The target is a hemerythrin domain-containing protein from Comamonadaceae, and the sequence used may be a single domain of it.

Target sequence: MSDVVPPSHPSSTVNGITRTHGDIIAHLFDLAGLSTSAPLDAAARALAERAIDFFDRTMLAHHGAEEQHLFPAVLALAIDGAEREYVQALVSQLTEEHRKIEALWTELAQRLRLLIQGGTSPATDERIQRLVLDYGDHATREESELLPLCHAILQRAPESKQTQALLAMHREASD

Starting minibinder, 73 residues: MKQEEIIELAEFIKIRYPRFQMFVPLFQKLLKKSGDSDSEETEEEAERVAKQIINDFEIIIYLIEALIEAEKE

Here is the predicted structure of the unmutated complex.
Amino acid sequence: MSDVVPPSHPSSTVNGITRTHGDIIAHLFDLAGLSTSAPLDAAARALAERAIDFFDRTMLAHHGAEEQHLFPAVLALAIDGAEREYVQALVSQLTEEHRKIEALWTELAQRLRLLIQGGTSPATDERIQRLVLDYGDHATREESELLPLCHAILQRAPESKQTQALLAMHREASD
Amino acid sequence: MKQEEIIELAEFIKIRYPRFQMFVPLFQKLLKKSGDSDSEETEEEAERVAKQIINDFEIIIYLIEALIEAEKE
């Protein structure tokens, strides 16, 4: 209940992560709207092609930026003891979720490519729904559990090289 | 409050609200399916989506309150 991320200076980094989650989820819901029991029409193929291009570029980059930059920065700045232990456990769980989600996407993308080529792919609807649910859980965990910690920790060290590097990355990503 | 911070608050709401709208029909679909099939897995899926809806709603309320407080300054 008190997990809401307050808007502030470091929250521009948090906003960028939340925007990326929203974009990913929107593409998943677009895919969920496809009728995959019959061959895809031209509009459905174009939608699936755009989703594949978006996910292949954006999901890996997003997970990579979190794992290579955000997670290490928050861990480095976390207070020894309970805060660091909690951050470490949460980061480990989120990283495992990244691998599972990436594997689900890889398998789904192969199914979508078969449909785009005019073939068939049984259970594609079920795979899409599975990814919608799993990504929704993942995004919610980051936004409700990790991002409040990120905000609090980065706000305590606004001049740190870690905080400044994250703010610079956010500015480039958001235009 | 700076204009940039106001814009960031508005962006949070704009991102959260469409997601909230997408999950509501999914929740309704899963609830109906759960009642029809008596499936523990479908019931758990509905509960997962309900949690996501509640989290987005609470965040939207928090952000609206922050915008109201910023306007008073």

The site is a largely helical surface that includes target residues 15–29 and 129–144. It combines hydrophobic side chains (I25, F29, L133) with acidic ones (D134, D137, E143), and the binder meets it with two helices. All structures and outcomes here are computed, so every statement about binding is a prediction from a modeled interface, not a measurement.

Each variant is compared with the template, the best design up to that point. Changes always refer to binder residues.

## Variant 1: R19→Q and V49→N

Changing R19→Q in helix 1 and V49→N in helix 2 is predicted to impair binding. In the template, binder R19 lies against target G22 and I25 and forms a salt bridge with E143, while binder V49 only grazes target L133. The variant has no reliably modeled placement, so its contacts are unknown. Glutamine cannot supply the charge for the salt bridge, which is a plausible cost, but the two changes are not separated.

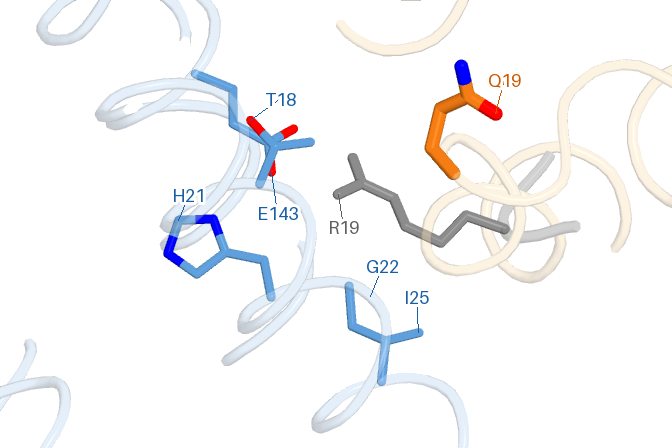
R19→Q laid onto the template's pose near target G22, I25 and E143, with the old side chain in gray, the new one in orange and target residues in blue. The close-ups each come from a single predicted structure, whose polar contacts are dashed; the discussion ignores those that don't recur across predictions.

## Variant 2: E47→K

With E47→K, predicted binding is essentially unchanged. Neither side chain at this helix 2 position makes a lasting contact with the target, which probably explains why reversing the charge matters so little. The starting design remains the template.

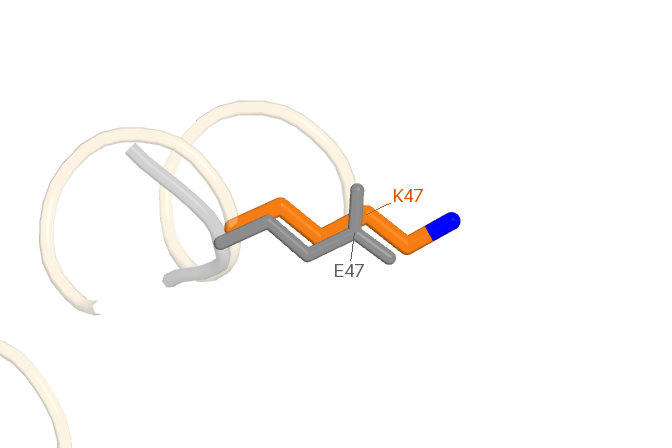
E47→K, with no target residue near enough to be drawn.

## Variant 3: R16→F

The R16→F variant is predicted to bind much more weakly and is not kept. Binder R16, in helix 1, rests against target T18 and pairs with the carboxylate of E143. Phenylalanine offers a nonpolar surface but no charge, and the model finds no dependable arrangement for the complex. Losing the salt bridge may be the cause in this sequence background.

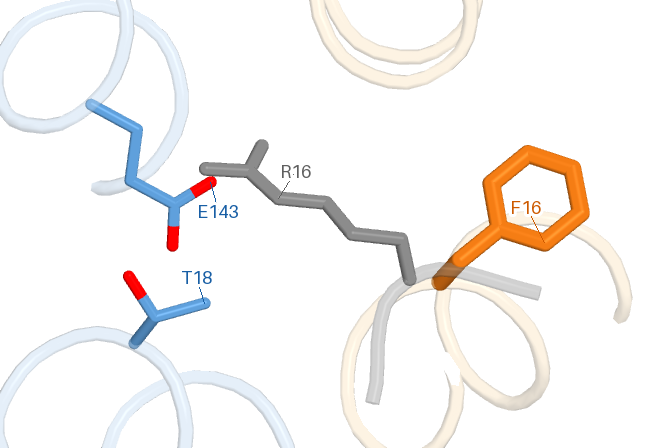
R16→F overlaid on the template's pose, beside target T18 and E143.

## Variant 4: R16→F, Q52→L and Y62→K

Together, R16→F, Q52→L and Y62→K are predicted to improve binding, and all three enter the template. Binder F16 keeps the contact with target T18 but loses the one with E143. In helix 2, binder L52 sits against target G136 as the glutamine did, without its hydrogen bond to D137. Binder K62 gives up the tyrosine's contacts with target V4, P6 and P7. The binder shifts, bringing its I59 against target E143.

Glycine has no side chain, so leucine may cover that patch of target helix well. No single change can be credited, but the contrast with variant 3 shows that the effect of F16 depends on the rest of the binder.

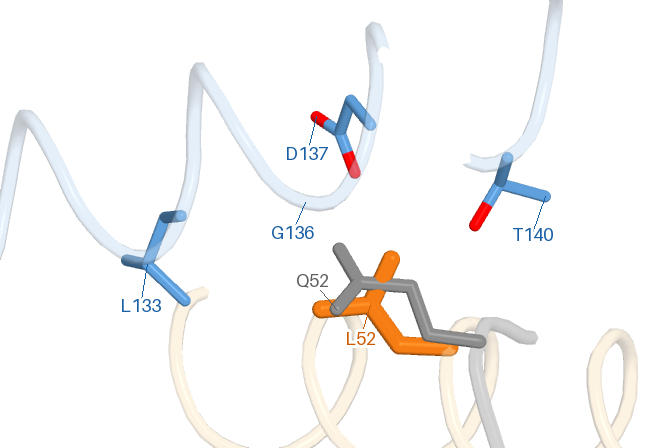
Q52→L among target L133, G136, D137 and T140.

## Variant 5: L26→F

L26→F is predicted to destabilize the complex severely, so the leucine stays. Binder L26, in helix 1, makes a hydrophobic contact with target F29. A second aromatic ring might seem a natural partner, but the variant cannot be placed on the target with confidence. The larger, more rigid side chain may fit this space poorly.

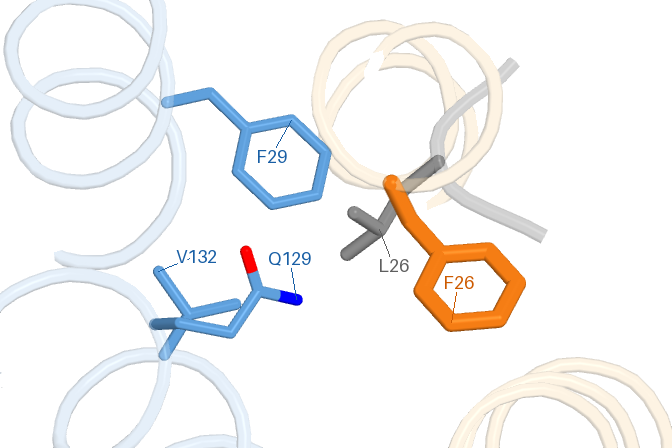
L26→F superimposed on the template's pose, near target F29, Q129 and V132.

## Variant 6: E8→R, R48→F and L63→F

The combination of E8→R, R48→F and L63→F is predicted to bind far worse, leaving the template as it is. Binder E8, in helix 1, hydrogen-bonds to target S11, while binder L63 has no persistent contact. Binder R48, in helix 2, lies along target L133, hydrogen-bonds to its backbone and forms salt bridges with D134 and D137. Phenylalanine could replace only the nonpolar part of that role. This makes position 48 the likeliest source of the loss, although no reliable pose emerges and the other changes may contribute.

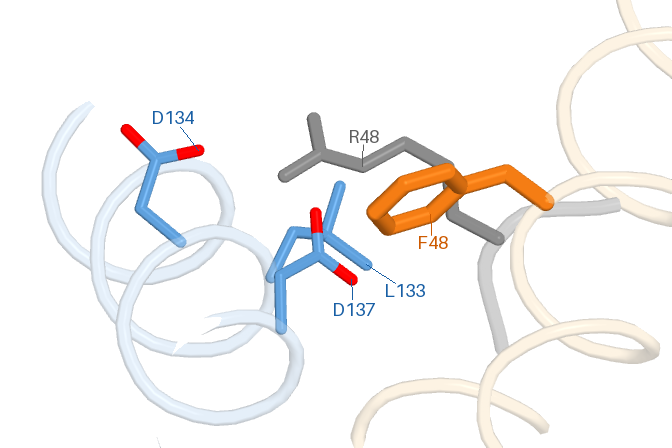
R48→F laid onto the template's pose, next to target L133, D134 and D137.

## Variant 7: R19→Y, V49→A and I68→K

R19→Y, V49→A and I68→K are together predicted to impair binding greatly, and none is retained. Tyrosine removes the salt bridge from binder R19 to target E143. Binder V49 is only marginally in touch with target L133, and binder I68 makes no consistent contact. The variant's placement is uncertain. As in variant 1, the result suggests that position 19 needs its charge, but both variants also replace V49, which could matter for the binder's own fold.

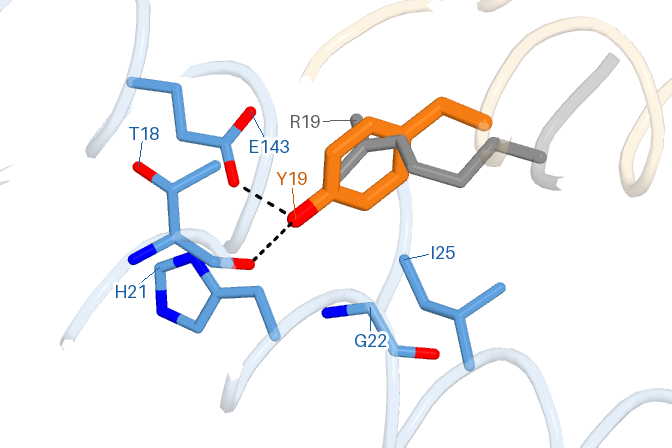
R19→Y with target T18, H21, G22, I25 and E143.

## Variant 8: F23→Y

F23→Y is predicted to bind much more tightly and becomes the template. At this helix 1 position, both rings rest against target I25 and F29. Tyrosine thus preserves the aromatic packing while adding a hydroxyl group. No new hydrogen bond to the target appears, so the contacts do not explain the size of the gain.

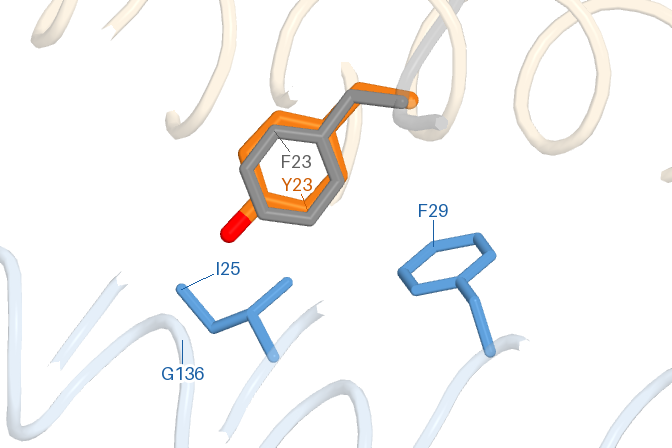
F23→Y beside target I25, F29 and G136.

## Variant 9: M22→Q and N55→Y

The pair M22→Q and N55→Y is predicted to stabilize the complex, and both are carried forward. In helix 1, binder M22 touches target I25, A26 and F29, whereas Q22 retains only F29. In helix 2, binder N55 reaches only target T140, whereas Y55 extends across T140, E143 and S144 and hydrogen-bonds to E143.

The pose shifts as well. Binder F12 gains contact with target T18, and binder F16 with target E143. Binder I15, Y23 and I59 lose their contacts with target T18, I25 and E143, respectively. Tyrosine's broad ring and hydrogen-bond donor plausibly suit this polar patch, though its contribution is not isolated.

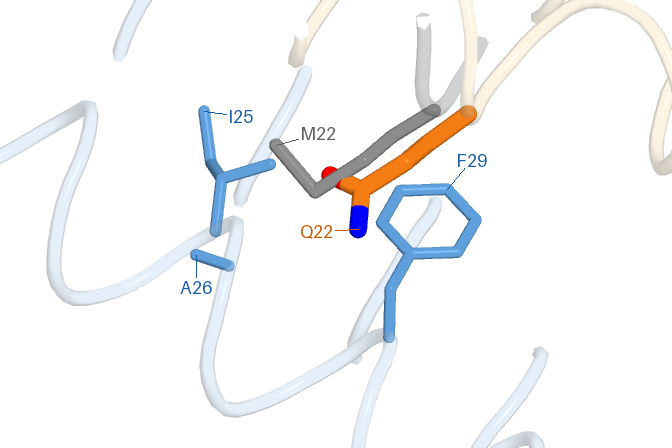
M22→Q near target I25, A26 and F29.

## Variant 10: L26→F

On the current template, L26→F is predicted to bind worse and is not adopted. Binder L26 contacts target F29 and Q129; the phenylalanine keeps these and also reaches V132 and L133. Elsewhere, binder I15 meets target T18 and binder I59 meets target V4. Broader contact therefore does not ensure better predicted binding. Crowding by the ring is possible, but the contacts themselves do not account for the decline.

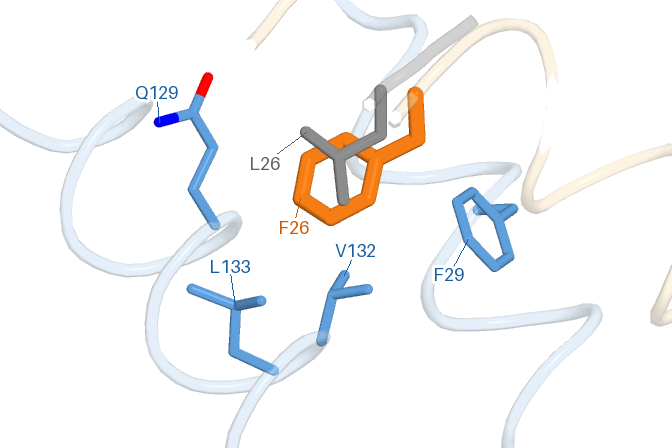
L26→F among target F29, Q129, V132 and L133.

## Variant 11: M1→S, V24→T and E45→W

A variant carrying M1→S, V24→T and E45→W is predicted to bind far more weakly and is set aside. Binder M1, at the chain's start, and V24, in helix 1, have no regular contact with the target. Binder E45, in helix 2, hydrogen-bonds to target Q129 and lies against L133. No trustworthy pose is obtained. Replacing the carboxylate with a bulky indole is the most direct disturbance to the interface, though this variant alone cannot establish the cause.

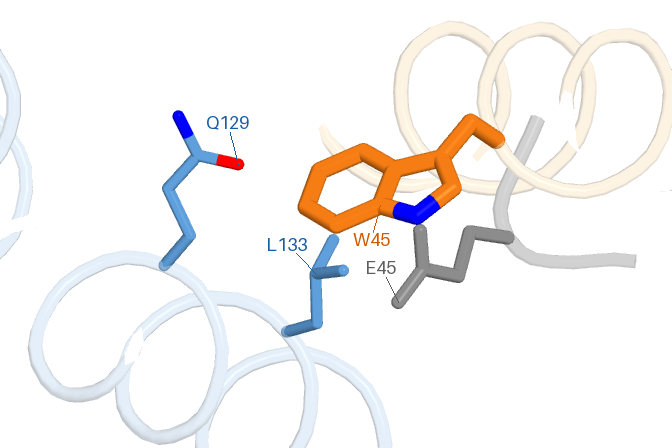
E45→W beside target Q129 and L133.

## Variant 12: Q22→R and R48→W

Q22→R with R48→W is predicted to destabilize the complex strongly, and the template stands. Binder Q22 normally touches target F29, so arginine puts a charge beside a hydrophobic ring. Tryptophan at binder position 48 cannot form the salt bridges to target D134 and D137. The model does not settle on a placement, and either change could be responsible, but the result resembles the aromatic replacement of R48 in variant 6.

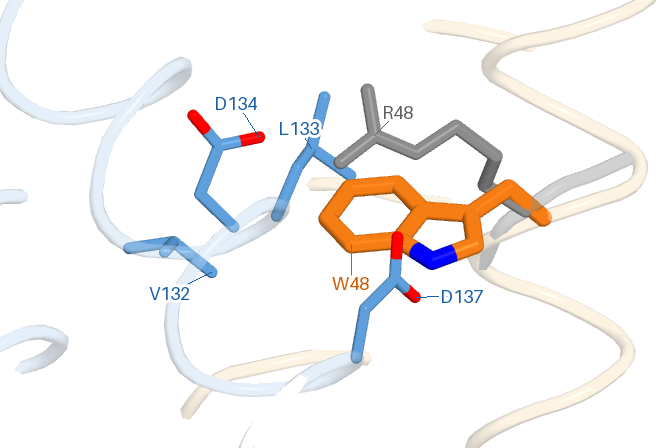
R48→W overlaid on the template's pose, near target V132, L133, D134 and D137.

## Variant 13: Q22→K, E45→K and R48→E

The changes Q22→K, E45→K and R48→E are predicted to impair binding and are not kept. Binder K22 contacts target A26 as well as F29. Binder K45 preserves the hydrogen bond to target Q129 and the contact with L133, so either charge can make these interactions.

Binder E48 still lies against target L133 and finds a salt bridge with R130. However, it loses the backbone hydrogen bond and the salt bridges to target D134 and D137, and it places a negative charge near D134. That exchange probably outweighs the new ion pair.

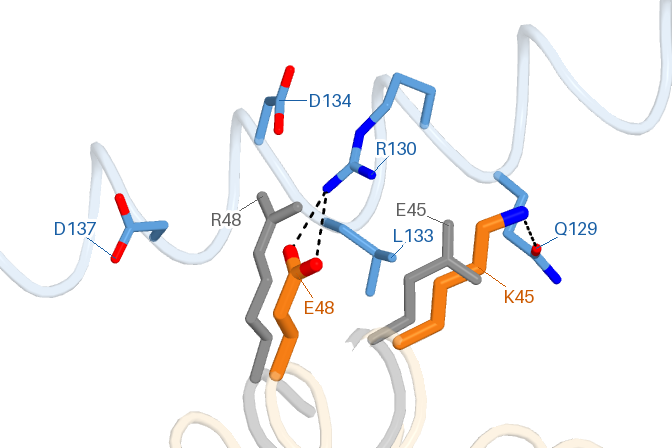
R48→E and E45→K with target Q129, R130, L133, D134 and D137.

## Variant 14: F12→L and L26→F

With F12→L and L26→F, predicted binding stays about the same, and the template is retained. In helix 1, the smaller binder L12 keeps target N15 but loses T18, which binder I15 now contacts as the pose shifts. Binder F26 again spans target F29, Q129, V132 and L133. Since L26→F alone is unfavorable on this template, F12→L appears to offset it, perhaps by letting the helix reposition around the larger ring.

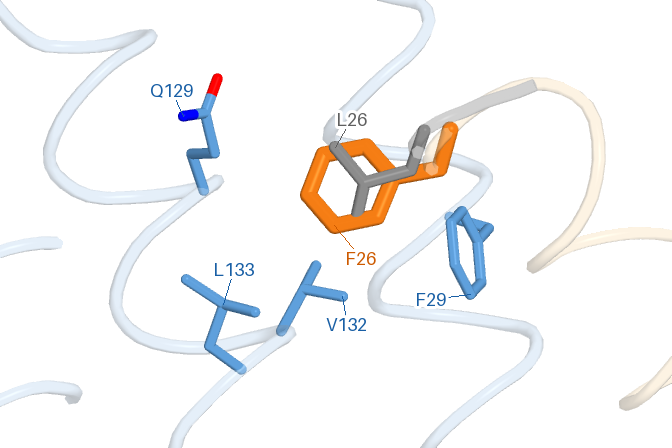
L26→F next to target F29, Q129, V132 and L133.

## Variant 15: E45→W

By itself, E45→W is predicted to bind much worse and is not adopted. Binder E45 hydrogen-bonds to target Q129 and rests on L133, whereas the tryptophan variant has no credible pose. This change is therefore sufficient to produce a loss like that of variant 11. Because lysine preserves both contacts in variant 13, the problem is more likely the indole's bulk and rigidity than the missing negative charge.

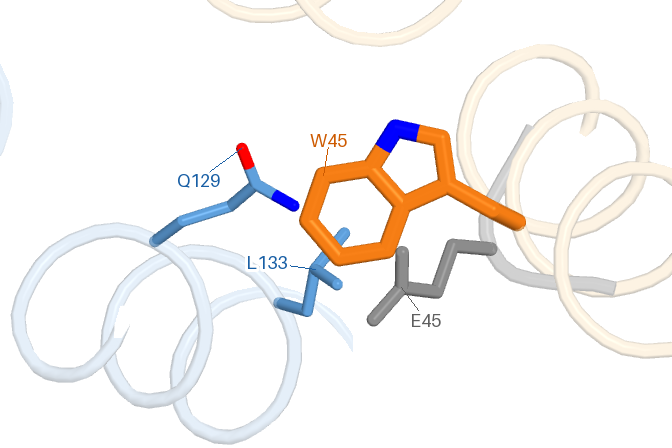
E45→W superimposed on the template's pose, beside target Q129 and L133.

## The final design and the target's preferences

The best design is variant 9, which carries R16→F, M22→Q, F23→Y, Q52→L, N55→Y and Y62→K. It has a confidently modeled interface and is predicted to bind much more tightly than the starting design.

Final sequence: MKQEEIIELAEFIKIFYPRFQQYVPLFQKLLKKSGDSDSEETEEEAERVAKLIIYDFEIIIKLIEALIEAEKE

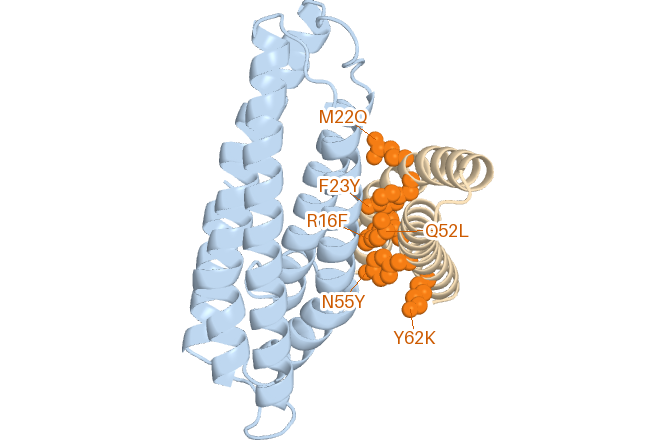
The final complex, with the target in pale blue, the binder in pale orange and side chains that differ from the start as orange spheres.

On binder helix 1, the predictions favor tyrosine at 23 and leucine at 26 against target F29, with Q22 alongside. Y23 is the only gain traced to a single change. Binder F12, I15 and F16 cover target N15, T18 and R19, although F16 is favorable only in combination with the changes at 52 and 62. Binder position 19 appears to need a positive side chain that can reach target E143.

On helix 2, the predictions favor arginine at 48 for target D134, D137 and the L133 backbone, and a flexible polar side chain at 45 for target Q129. Leucine at 52 over target G136 and tyrosine at 55 beside target E143 complete the interface, each supported only as part of a combined change.

The predictions argue against tryptophan at binder position 45 and against phenylalanine at 26 as a lone change. With less certainty, because other changes accompany them, they also disfavor aromatic or acidic residues at 48 and uncharged residues at 19.